A glutamate on one of the target's strands is the most distinctive residue of this site: it is the only one that forms a salt bridge with the starting binder. The target is a bacterial protein of the pyridoxamine 5'-phosphate oxidase family, and the binder is a helical minibinder of 66 residues. All structures and binding effects described here are predicted by computation, and none is an experimental finding.

Target sequence: MLSDAQYPAANLNPHECWKLLGGTTQGRLAVSVHNKPDIFPVEFHAQNGKILVRTPQGEMLVELTINPSVAFEANGRSETSAWTVVVQGTARELQNWSEIDTAEQKAQRPWTPTAKGSFVEIVPTGITGRRRPIYAQEDAQE

Starting binder sequence: SAELVRRLADVAGRRMLSQIRAGASDTELIRFHDKGDRFFSEVGFTDDDVRSILSQMLARVDAALQ

This is the structural model for those sequences.
């Protein structure tokens, strides 16, 4: 009988991680101040080796202004596999009007009727990802 | 630092403007101010820095509403 070790989550290389991030728009941003972490759901776009997040002007902006060290996570699944990608990095709010205009034109679907969101850029310091099969594990036990 | 104080005042001012434009009442805006006071104090800013952040926040809001 094959063990679960033959079908563990596989480590993804960085190219695979960025490719997966490019196919989804929803993620989670972790921030912290004084060792008190917070996690915020965020709309995002992965481009040019960076993560662009659109957010309402809320507590996340205050917290990342105090401490720009962040972690970002996205996940997804197909019929046969599930994946998770985590990006560690440094966050900054975009202040350049040209960058903001471009980000709004490229933004994934906006979903609040608020007048304007803020954009945060995450410059990665590390990226890791894992993928595991789903529904294939039962076949392997034979 | 003075740079961090200015950046936090800018963020907080934009947050207050967003609430004003969404129709927040005077009571809600007083509550926003008071929550900010407590938050910055709890994370360890000095009383002088907290006062500076909040006063600069209000000045930015006033300027934006002219």
């Amino acid at each position: 009988m094959l063990s679960d070790a033959q079908y563990p989550a596989a480590n993804l290389n960085p190219h695979e991680c960025w490719k997966l991030l490019g196919g989804t728009t929803q993620g989670r941003l972790a921030v912290s101040v004084h060792n008190k972490p917070d996690i915020f759901p965020v709309e995002f776009h992965a481009q040019n080796g960076k993560i662009l997040v659109r957010t309402p002007q809320g507590e996340m902006l205050v917290e990342l202004t105090i401490n720009p060290s962040v972690a970002f996570e996205a996940n997804g699944r197909s019929e046969t596999s599930a994946w998770t990608v985590v990006v560690q990095g440094t966050a900054r709010e975009l202040q350049n009007w040209s960058e903001i205009d471009t980000a709004e034109q490229k933004a994934q679907r906006p979903w609040t009727p608020t007048a304007k969101g803020s954009f945060v850029e995450i410059v990665p310091t590390g990226i890791t990802g894992r993928r595991r099969p789903i529904y294939a594990q039962e076949d392997a036990q034979e | 630092s003075a740079e961090l104080v200015r950046r936090l005042a800018d963020v907080a001012g934009r947050r207050m403007l967003s609430q004003i434009r969404a129709g927040a009442s005077d009571t809600e805006l007083i509550r926003f101010h008071d929550k900010g006071d407590r938050f910055f104090s709890e994370v360890g800013f000095t009383d002088d820095d907290v006062r500076s952040i909040l006063s600069q926040m209000l000045a930015r809001v006033d300027a934006a509403l002219q």

That glutamate, Glu93, pairs with the binder's Arg14, close to target Gln57 and Ser118. Next to this polar corner, a target helix displays Leu61, Val62, Thr65 and Ile66. The binder's first helix lies against it with Leu4, Arg7, Leu8, Val11 and Arg15. Its second helix adds Phe39 and Phe40, while Val43 reaches target Val33 and His34.

Every mutation is in the binder. Each mutant is made from the best design so far, called the reference, and compared with it.

## Mutant 1: Phe39Tyr

Problem: Phe39, on the second helix, rests against target Val62 and Ile66. What does Phe39Tyr do by adding a hydroxyl to the ring?

Solution: The mutant comes out ahead in the prediction, and Tyr39 enters the reference. The ring keeps its contact with Ile66 but loses Val62. A more polar tip may suit the edge of this hydrophobic patch, although no new hydrogen bond appears to explain the gain.

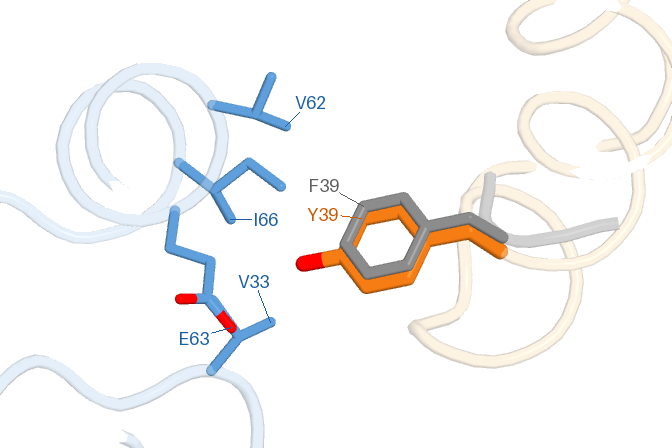
Phe39Tyr beside target Val33, Val62, Glu63 and Ile66, with the old side chain in gray, the new one in orange and target residues in blue. The close-ups each come from a single predicted structure, whose polar contacts are dashed; the text follows the consensus of the predictions, so the two can differ.

## Mutant 2: Phe40Met

Problem: The neighboring Phe40 touches target Val62. How does Phe40Met, a flexible hydrophobic chain in place of a ring, compare?

Solution: The predicted effect is negative, so Phe40 stays. The mutant cannot be placed on the target with confidence. A rigid ring probably covers Val62, and braces the binder's own helices, better than methionine does.

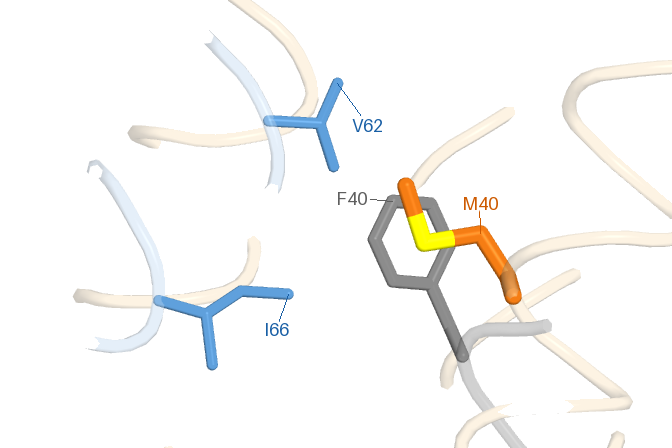
Phe40Met with target Val62 and Ile66.

## Mutant 3: Gly13Ala

Problem: Gly13 lies in the first helix and has no lasting contact with the target. Alanine generally favors helices, so what follows from Gly13Ala?

Solution: This mutant falls behind in the prediction and is dropped. Its binding position is uncertain. Target contacts offer no explanation; perhaps the added methyl crowds the binder's own fold.

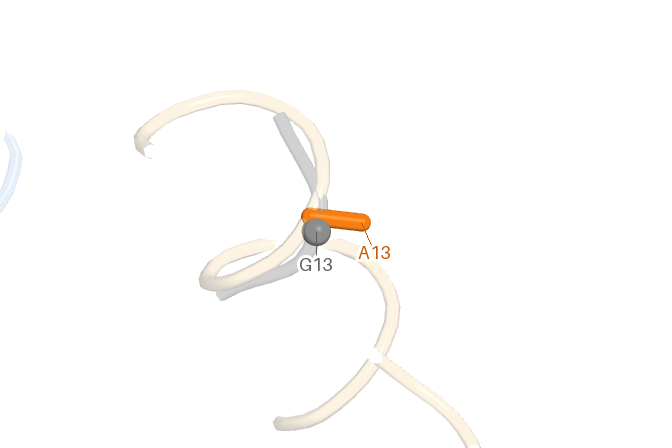
Gly13Ala, with no target residue near enough to draw.

## Mutant 4: Leu8Gln

Problem: Leu8, on the first helix, lies against target Thr65 and Ile66. What is the effect of Leu8Gln, which brings a polar amide of similar size?

Solution: It is strongly negative in the prediction, and Leu8 is retained. No reliable arrangement of the complex emerges. An amide pressed against Ile66 would likely give up bonds to water while losing the hydrophobic contact that leucine supplies.

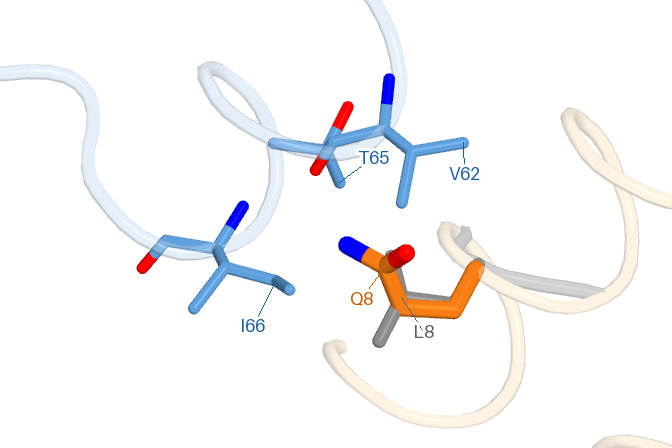
Leu8Gln overlaid on the reference, near target Val62, Thr65 and Ile66.

## Mutant 5: Leu8Met

Problem: Leu8Met keeps a hydrophobic side chain facing target Thr65 and Ile66, but makes it longer and unbranched. How does that fare?

Solution: The mutant comes out far behind in the prediction, and the reference stands. Again the binder has no dependable placement. Glutamine and methionine both lack leucine's forked end, which suggests that shape matters here as well as hydrophobicity.

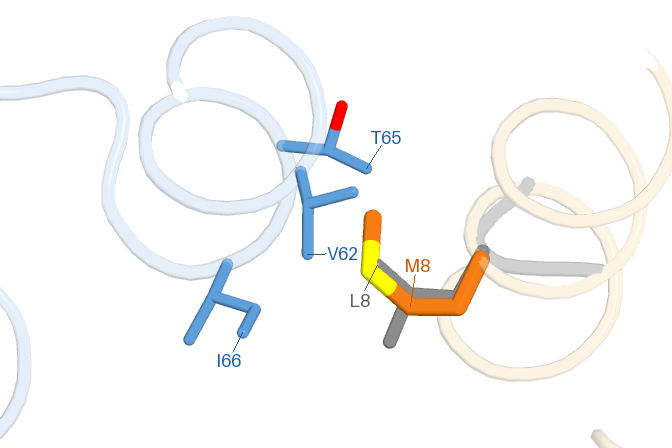
Leu8Met overlaid on the reference, near target Val62, Thr65 and Ile66.

## Mutant 6: Tyr39Asn

Problem: Tyr39 leans on target Ile66. What happens when Tyr39Asn keeps a polar group but removes the ring?

Solution: The predicted effect is large and negative, so tyrosine remains. How the mutant sits on the target is unresolved. Phenylalanine and tyrosine both offer Ile66 a broad nonpolar face, which the short asparagine presumably cannot replace.

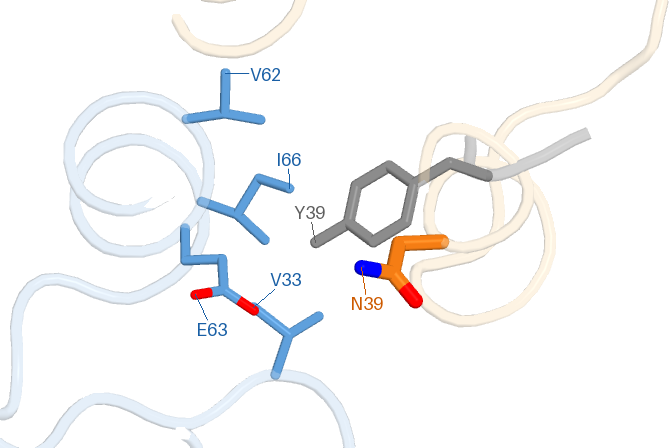
Tyr39Asn overlaid on the reference, among target Val33, Val62, Glu63 and Ile66.

## Mutant 7: Leu8Val

Problem: Leu8Val puts a shorter, branched side chain where leucine meets target Thr65 and Ile66. Which way does the prediction move?

Solution: Valine comes out behind, though by less than glutamine or methionine, and is not kept. It only grazes target Val62, Thr65 and Ile66, and the binder's Tyr39 loses its contact with Ile66. Valine seems too short to fill the space, and the loosening may spread to the second helix.

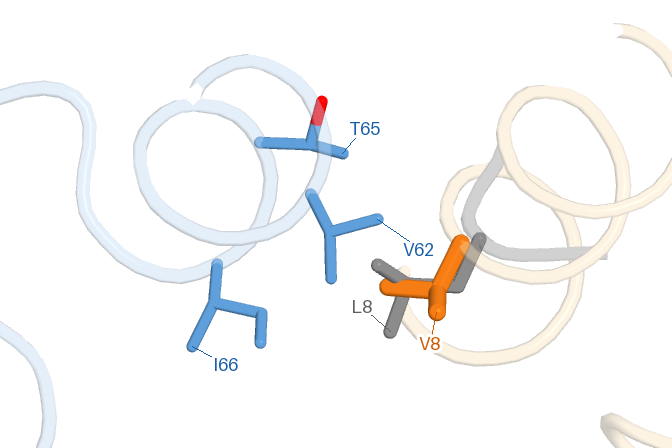
Leu8Val facing target Val62, Thr65 and Ile66.

## Mutant 8: Arg15Trp and Ser25Glu

Problem: In the reference, Arg15 of the first helix touches target Gly58 and Val62, while Ser25 sits in a loop with no steady target contact. What do Arg15Trp and Ser25Glu do together?

Solution: The pair comes out far ahead in the prediction, and both mutations join the reference. Trp15 spreads over target Gln57, Gly58, Glu59 and Val62, and the binder's Ser18 now meets Gln57. Glu25 stays clear of the target. Because glycine has no side chain, Gly58 leaves exposed backbone on which a flat indole can lie. That makes tryptophan the likelier contributor, but neither mutation is tested alone.

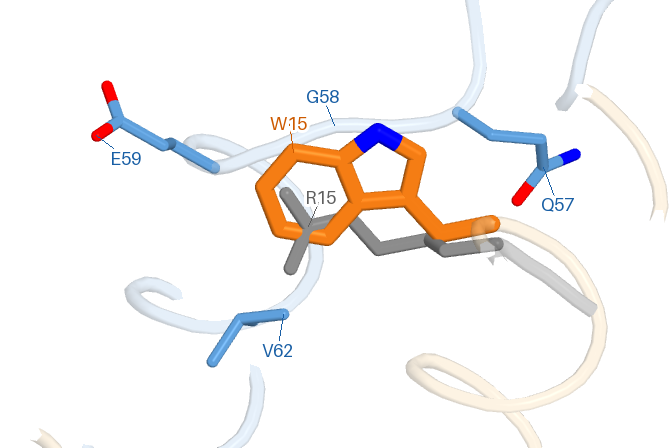
Arg15Trp with target Gln57, Gly58, Glu59 and Val62.

## Mutant 9: Val50Thr

Problem: Val50, in the third helix, has no regular partner on the target. Val50Thr swaps a methyl for a hydroxyl; does it matter?

Solution: The predicted effect is about neutral, and the reference keeps valine. Thr50 also stays off the interface, and its similar shape probably leaves the fold undisturbed.

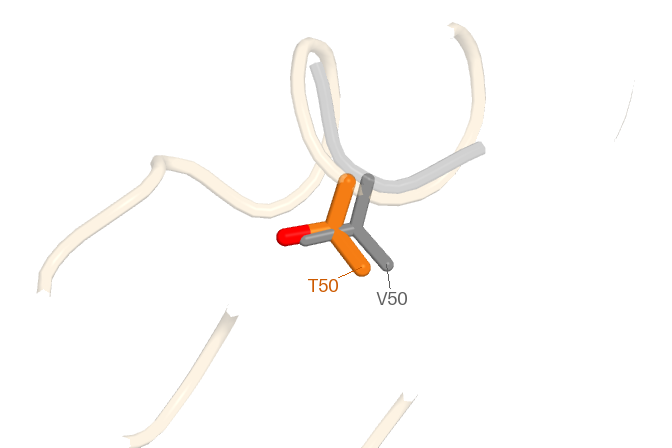
Val50Thr, with no target residue within drawing range.

## Mutant 10: Gln19Leu

Problem: Gln19, late in the first helix, makes no sustained contact with the target. What comes of making it hydrophobic with Gln19Leu?

Solution: The prediction puts this mutant far behind, and Gln19 stays. The modelled complex becomes unreliable, for reasons the interface contacts do not reveal. Glutamine may help hold the binder's own shape.

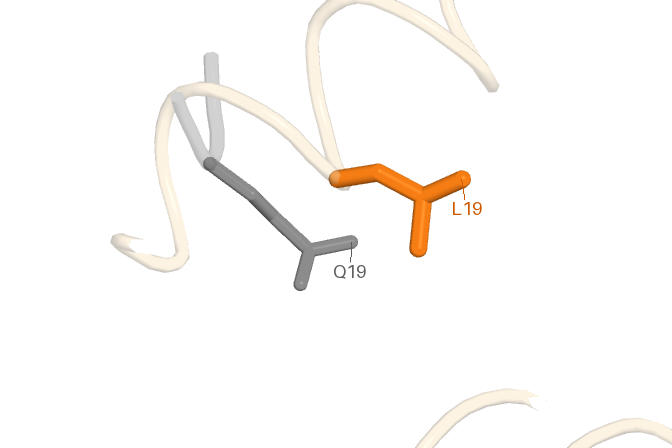
Gln19Leu overlaid on the reference, with no target residue close enough to show.

## Mutant 11: Ala2Gln and Ala12Leu

Problem: Ala2 and Ala12 belong to the first helix, and neither steadily touches the target. How do the larger side chains of Ala2Gln and Ala12Leu perform together?

Solution: Their predicted effect is strongly negative, and neither is kept. Gln2 remains away from the target. Leu12 reaches target Val62, but the binder's Phe40 loses that same partner, Val43 shifts from target Val33 to Ile66, and the binder's loop residue Phe45 loses the contact with Ile66 that it has in the reference. Leucine may wedge into an already filled space, though its share cannot be separated from that of Gln2.

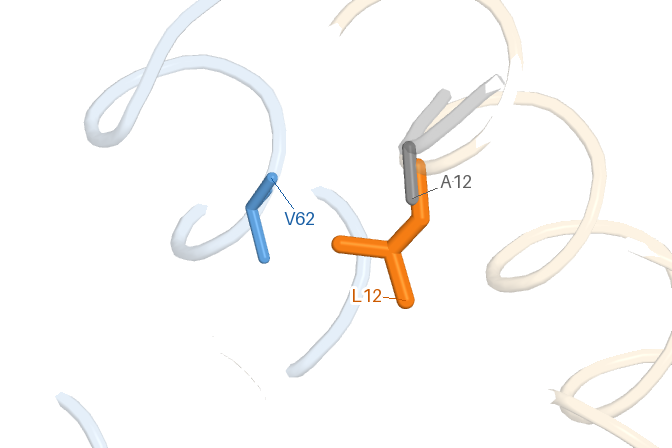
Ala12Leu next to target Val62.

## Mutant 12: Leu8Ile

Problem: Leu8 spans target Thr65 and Ile66. Leu8Ile preserves its size and moves the branch nearer the backbone, with what result?

Solution: Isoleucine comes out behind in the prediction, so leucine stays. Ile8 still touches Ile66, but both it and the binder's Leu4 lose Thr65. Taken with glutamine, methionine and valine, this suggests that the spot favors leucine's particular combination of reach and branching.

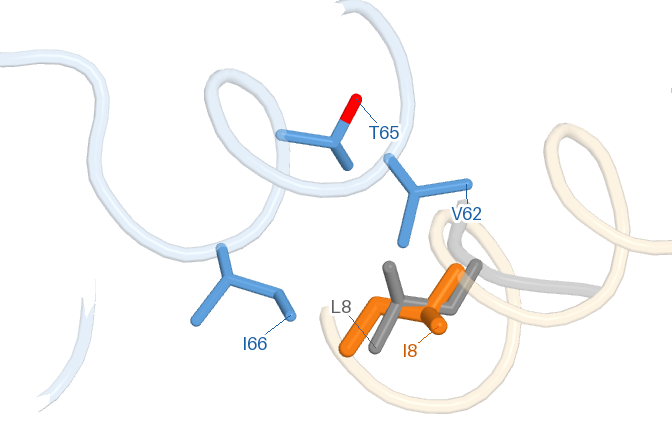
Leu8Ile facing target Val62, Thr65 and Ile66.

## Mutant 13: Arg51Ala

Problem: Arg51, on the third helix, does not consistently engage the target. What does Arg51Ala change by removing its long, charged side chain?

Solution: The two designs come out roughly level in the prediction, and the reference is unchanged. Ala51 makes no steady contact either, so this charge appears to contribute little.

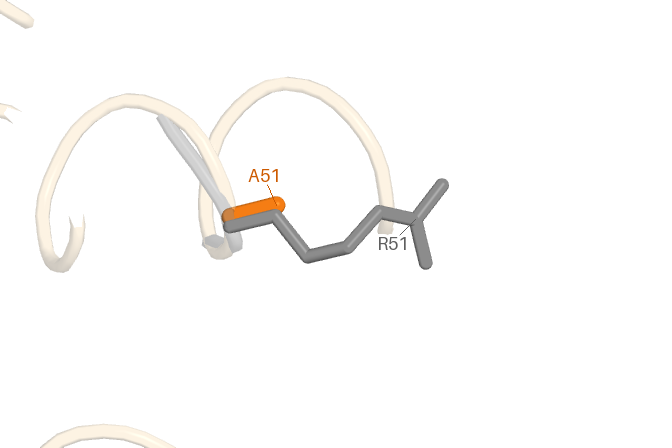
Arg51Ala, with no target residue near enough to appear.

## Mutant 14: Gly13Ala and Gln19Leu

Problem: Neither Gly13 nor Gln19 has a steady target partner. How do Gly13Ala and Gln19Leu behave when combined in the first helix?

Solution: The predicted effect is large and negative, and both are discarded. The binder finds no trustworthy position. Each mutation is unfavorable alone, and there is no sign that one compensates for the other.

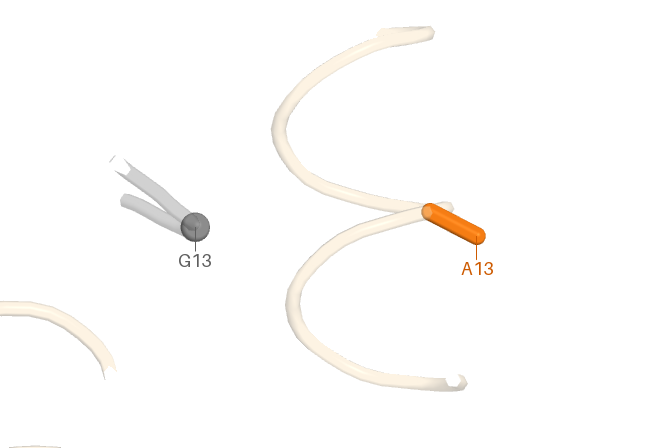
Gly13Ala overlaid on the reference, with no target residue close enough to draw.

## Mutant 15: Tyr39Gln and Val43Gln

Problem: Tyr39 contacts target Ile66, while Val43 rests on target Val33 and hydrogen bonds through its backbone to target His34. What do Tyr39Gln and Val43Gln make of this second-helix surface?

Solution: The mutant lands far behind in the prediction and is set aside. Its placement is doubtful. Glutamine could keep the backbone bond, but both nonpolar partners now face amides, a plausible cost that cannot be divided between the mutations.

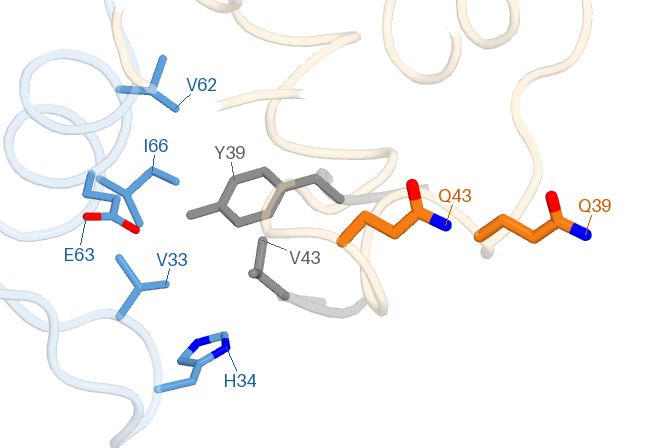
Tyr39Gln and Val43Gln overlaid on the reference, near target Val33, His34, Val62, Glu63 and Ile66.

## Mutant 16: Val11Gln and Arg14Ile

Problem: Val11 nestles against target Leu61 and Val62. Arg14 lies along target Gln57, hydrogen bonds to it and to Ser118, and pairs with Glu93. What if Val11Gln and Arg14Ile exchange the polar and nonpolar roles?

Solution: A strongly negative effect is predicted, so both original residues remain. No convincing complex forms in the model. Glutamine brings polarity to a hydrophobic spot, and isoleucine can make neither the salt bridge nor the side-chain hydrogen bonds; either mismatch could be responsible.

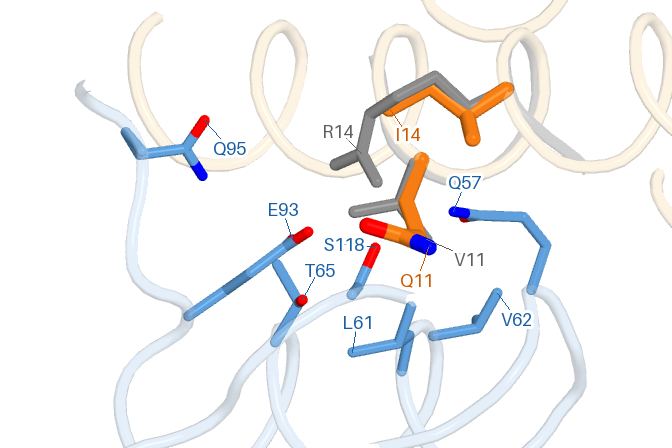
Val11Gln and Arg14Ile overlaid on the reference, near target Gln57, Leu61, Val62, Glu93 and Ser118.

## Mutant 17: Trp15Tyr and Tyr39Ala

Problem: Trp15 covers target Gln57, Gly58, Glu59 and Val62, and Tyr39 meets target Ile66. How does the binder respond to the smaller side chains of Trp15Tyr and Tyr39Ala?

Solution: It comes out far behind in the prediction, and neither mutation is adopted. The binding geometry is left uncertain. Losing the ring at position 39 may be enough, as Tyr39Asn suggests, so tyrosine at position 15 cannot be judged separately.

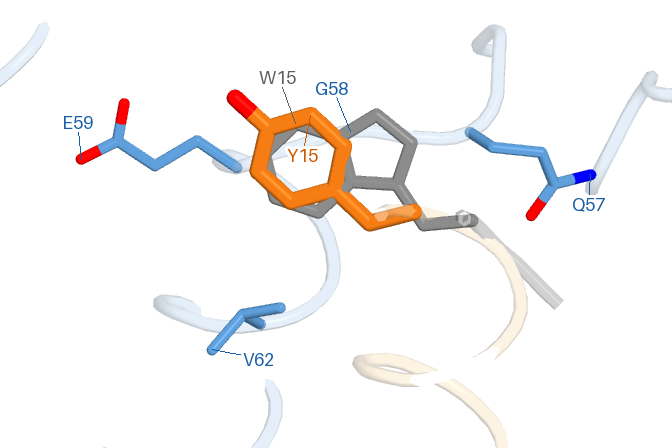
Trp15Tyr with target Gln57, Gly58, Glu59 and Val62.

## Mutant 18: Leu8Met and Arg14His

Problem: Leu8 contacts target Thr65 and Ile66, and Arg14 links target Gln57, Glu93 and Ser118. Where do Leu8Met and Arg14His leave the design?

Solution: Far behind the reference in the prediction, so neither carries forward. The mutant has no well-defined position on the target. Histidine is shorter than arginine and usually uncharged, making it a less likely partner for Glu93. However, Leu8Met alone is very unfavorable in the earlier reference and could account for the result.

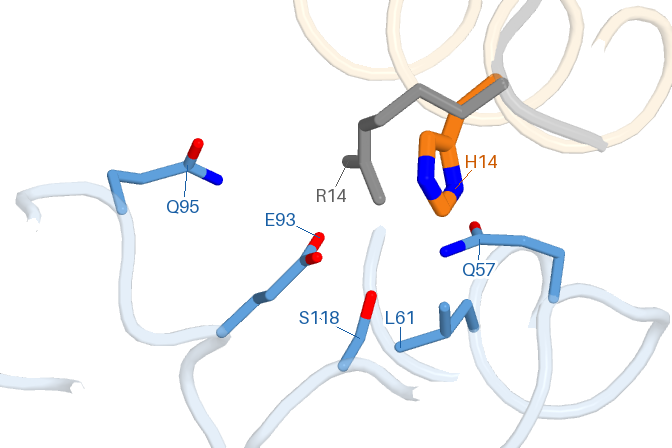
Arg14His overlaid on the reference, near target Gln57, Leu61, Glu93, Gln95 and Ser118.

## Mutant 19: Val11Ala and Arg14Ala

Problem: Val11 meets target Leu61 and Val62, while Arg14 bonds with target Gln57, Glu93 and Ser118. What happens when Val11Ala and Arg14Ala trim both to a methyl?

Solution: The predicted effect is strongly negative, and the reference holds. The model cannot settle how this mutant docks. Since alanine adds neither bulk nor polarity, lost interactions are the likely cause, although the two positions are again not separated.

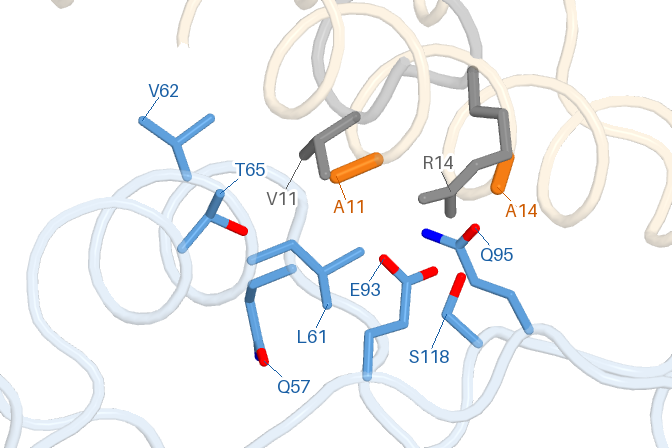
Val11Ala and Arg14Ala near target Gln57, Leu61, Val62, Glu93 and Ser118.

## What this target wants from a binder

The best design overall is mutant 8, carrying Arg15Trp, Ser25Glu and Phe39Tyr. It comes out far ahead of the start in the prediction, with a confidently modelled interface.

Final binder sequence: SAELVRRLADVAGRWMLSQIRAGAEDTELIRFHDKGDRYFSEVGFTDDDVRSILSQMLARVDAALQ

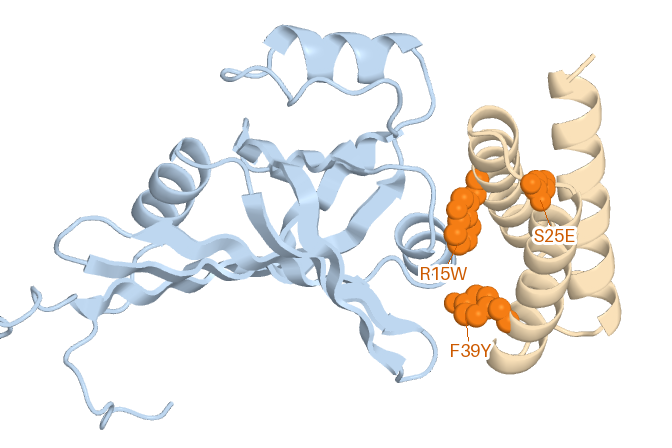
The final complex, with the target in pale blue, the binder in pale orange and the side chains that differ from the start as orange spheres.

The predictions favor closely fitted nonpolar contact along the target helix. Binder position 8 prefers leucine against Thr65 and Ile66, with Leu4 and Arg7 also meeting Thr65. Position 39 favors an aromatic ring on Ile66, tyrosine over phenylalanine, and position 40 favors phenylalanine over methionine on Val62. Binder Phe45 adds further cover for Ile66.

The evidence elsewhere comes from paired mutations and is less specific. It favors a broad tryptophan at position 15 over target Gly58, an arginine at 14 reaching Glu93, Gln57 and Ser118, a valine at 11 against Leu61 and Val62, and another valine at 43 beside Val33.

The predictions argue against replacing the nonpolar contacts with amides, shrinking or reshaping Leu8, and probably adding bulk at position 12. They also favor keeping the binder's Gly13 and Gln19, although neither steadily touches the target, while the substitutions tried at positions 50 and 51 make little difference.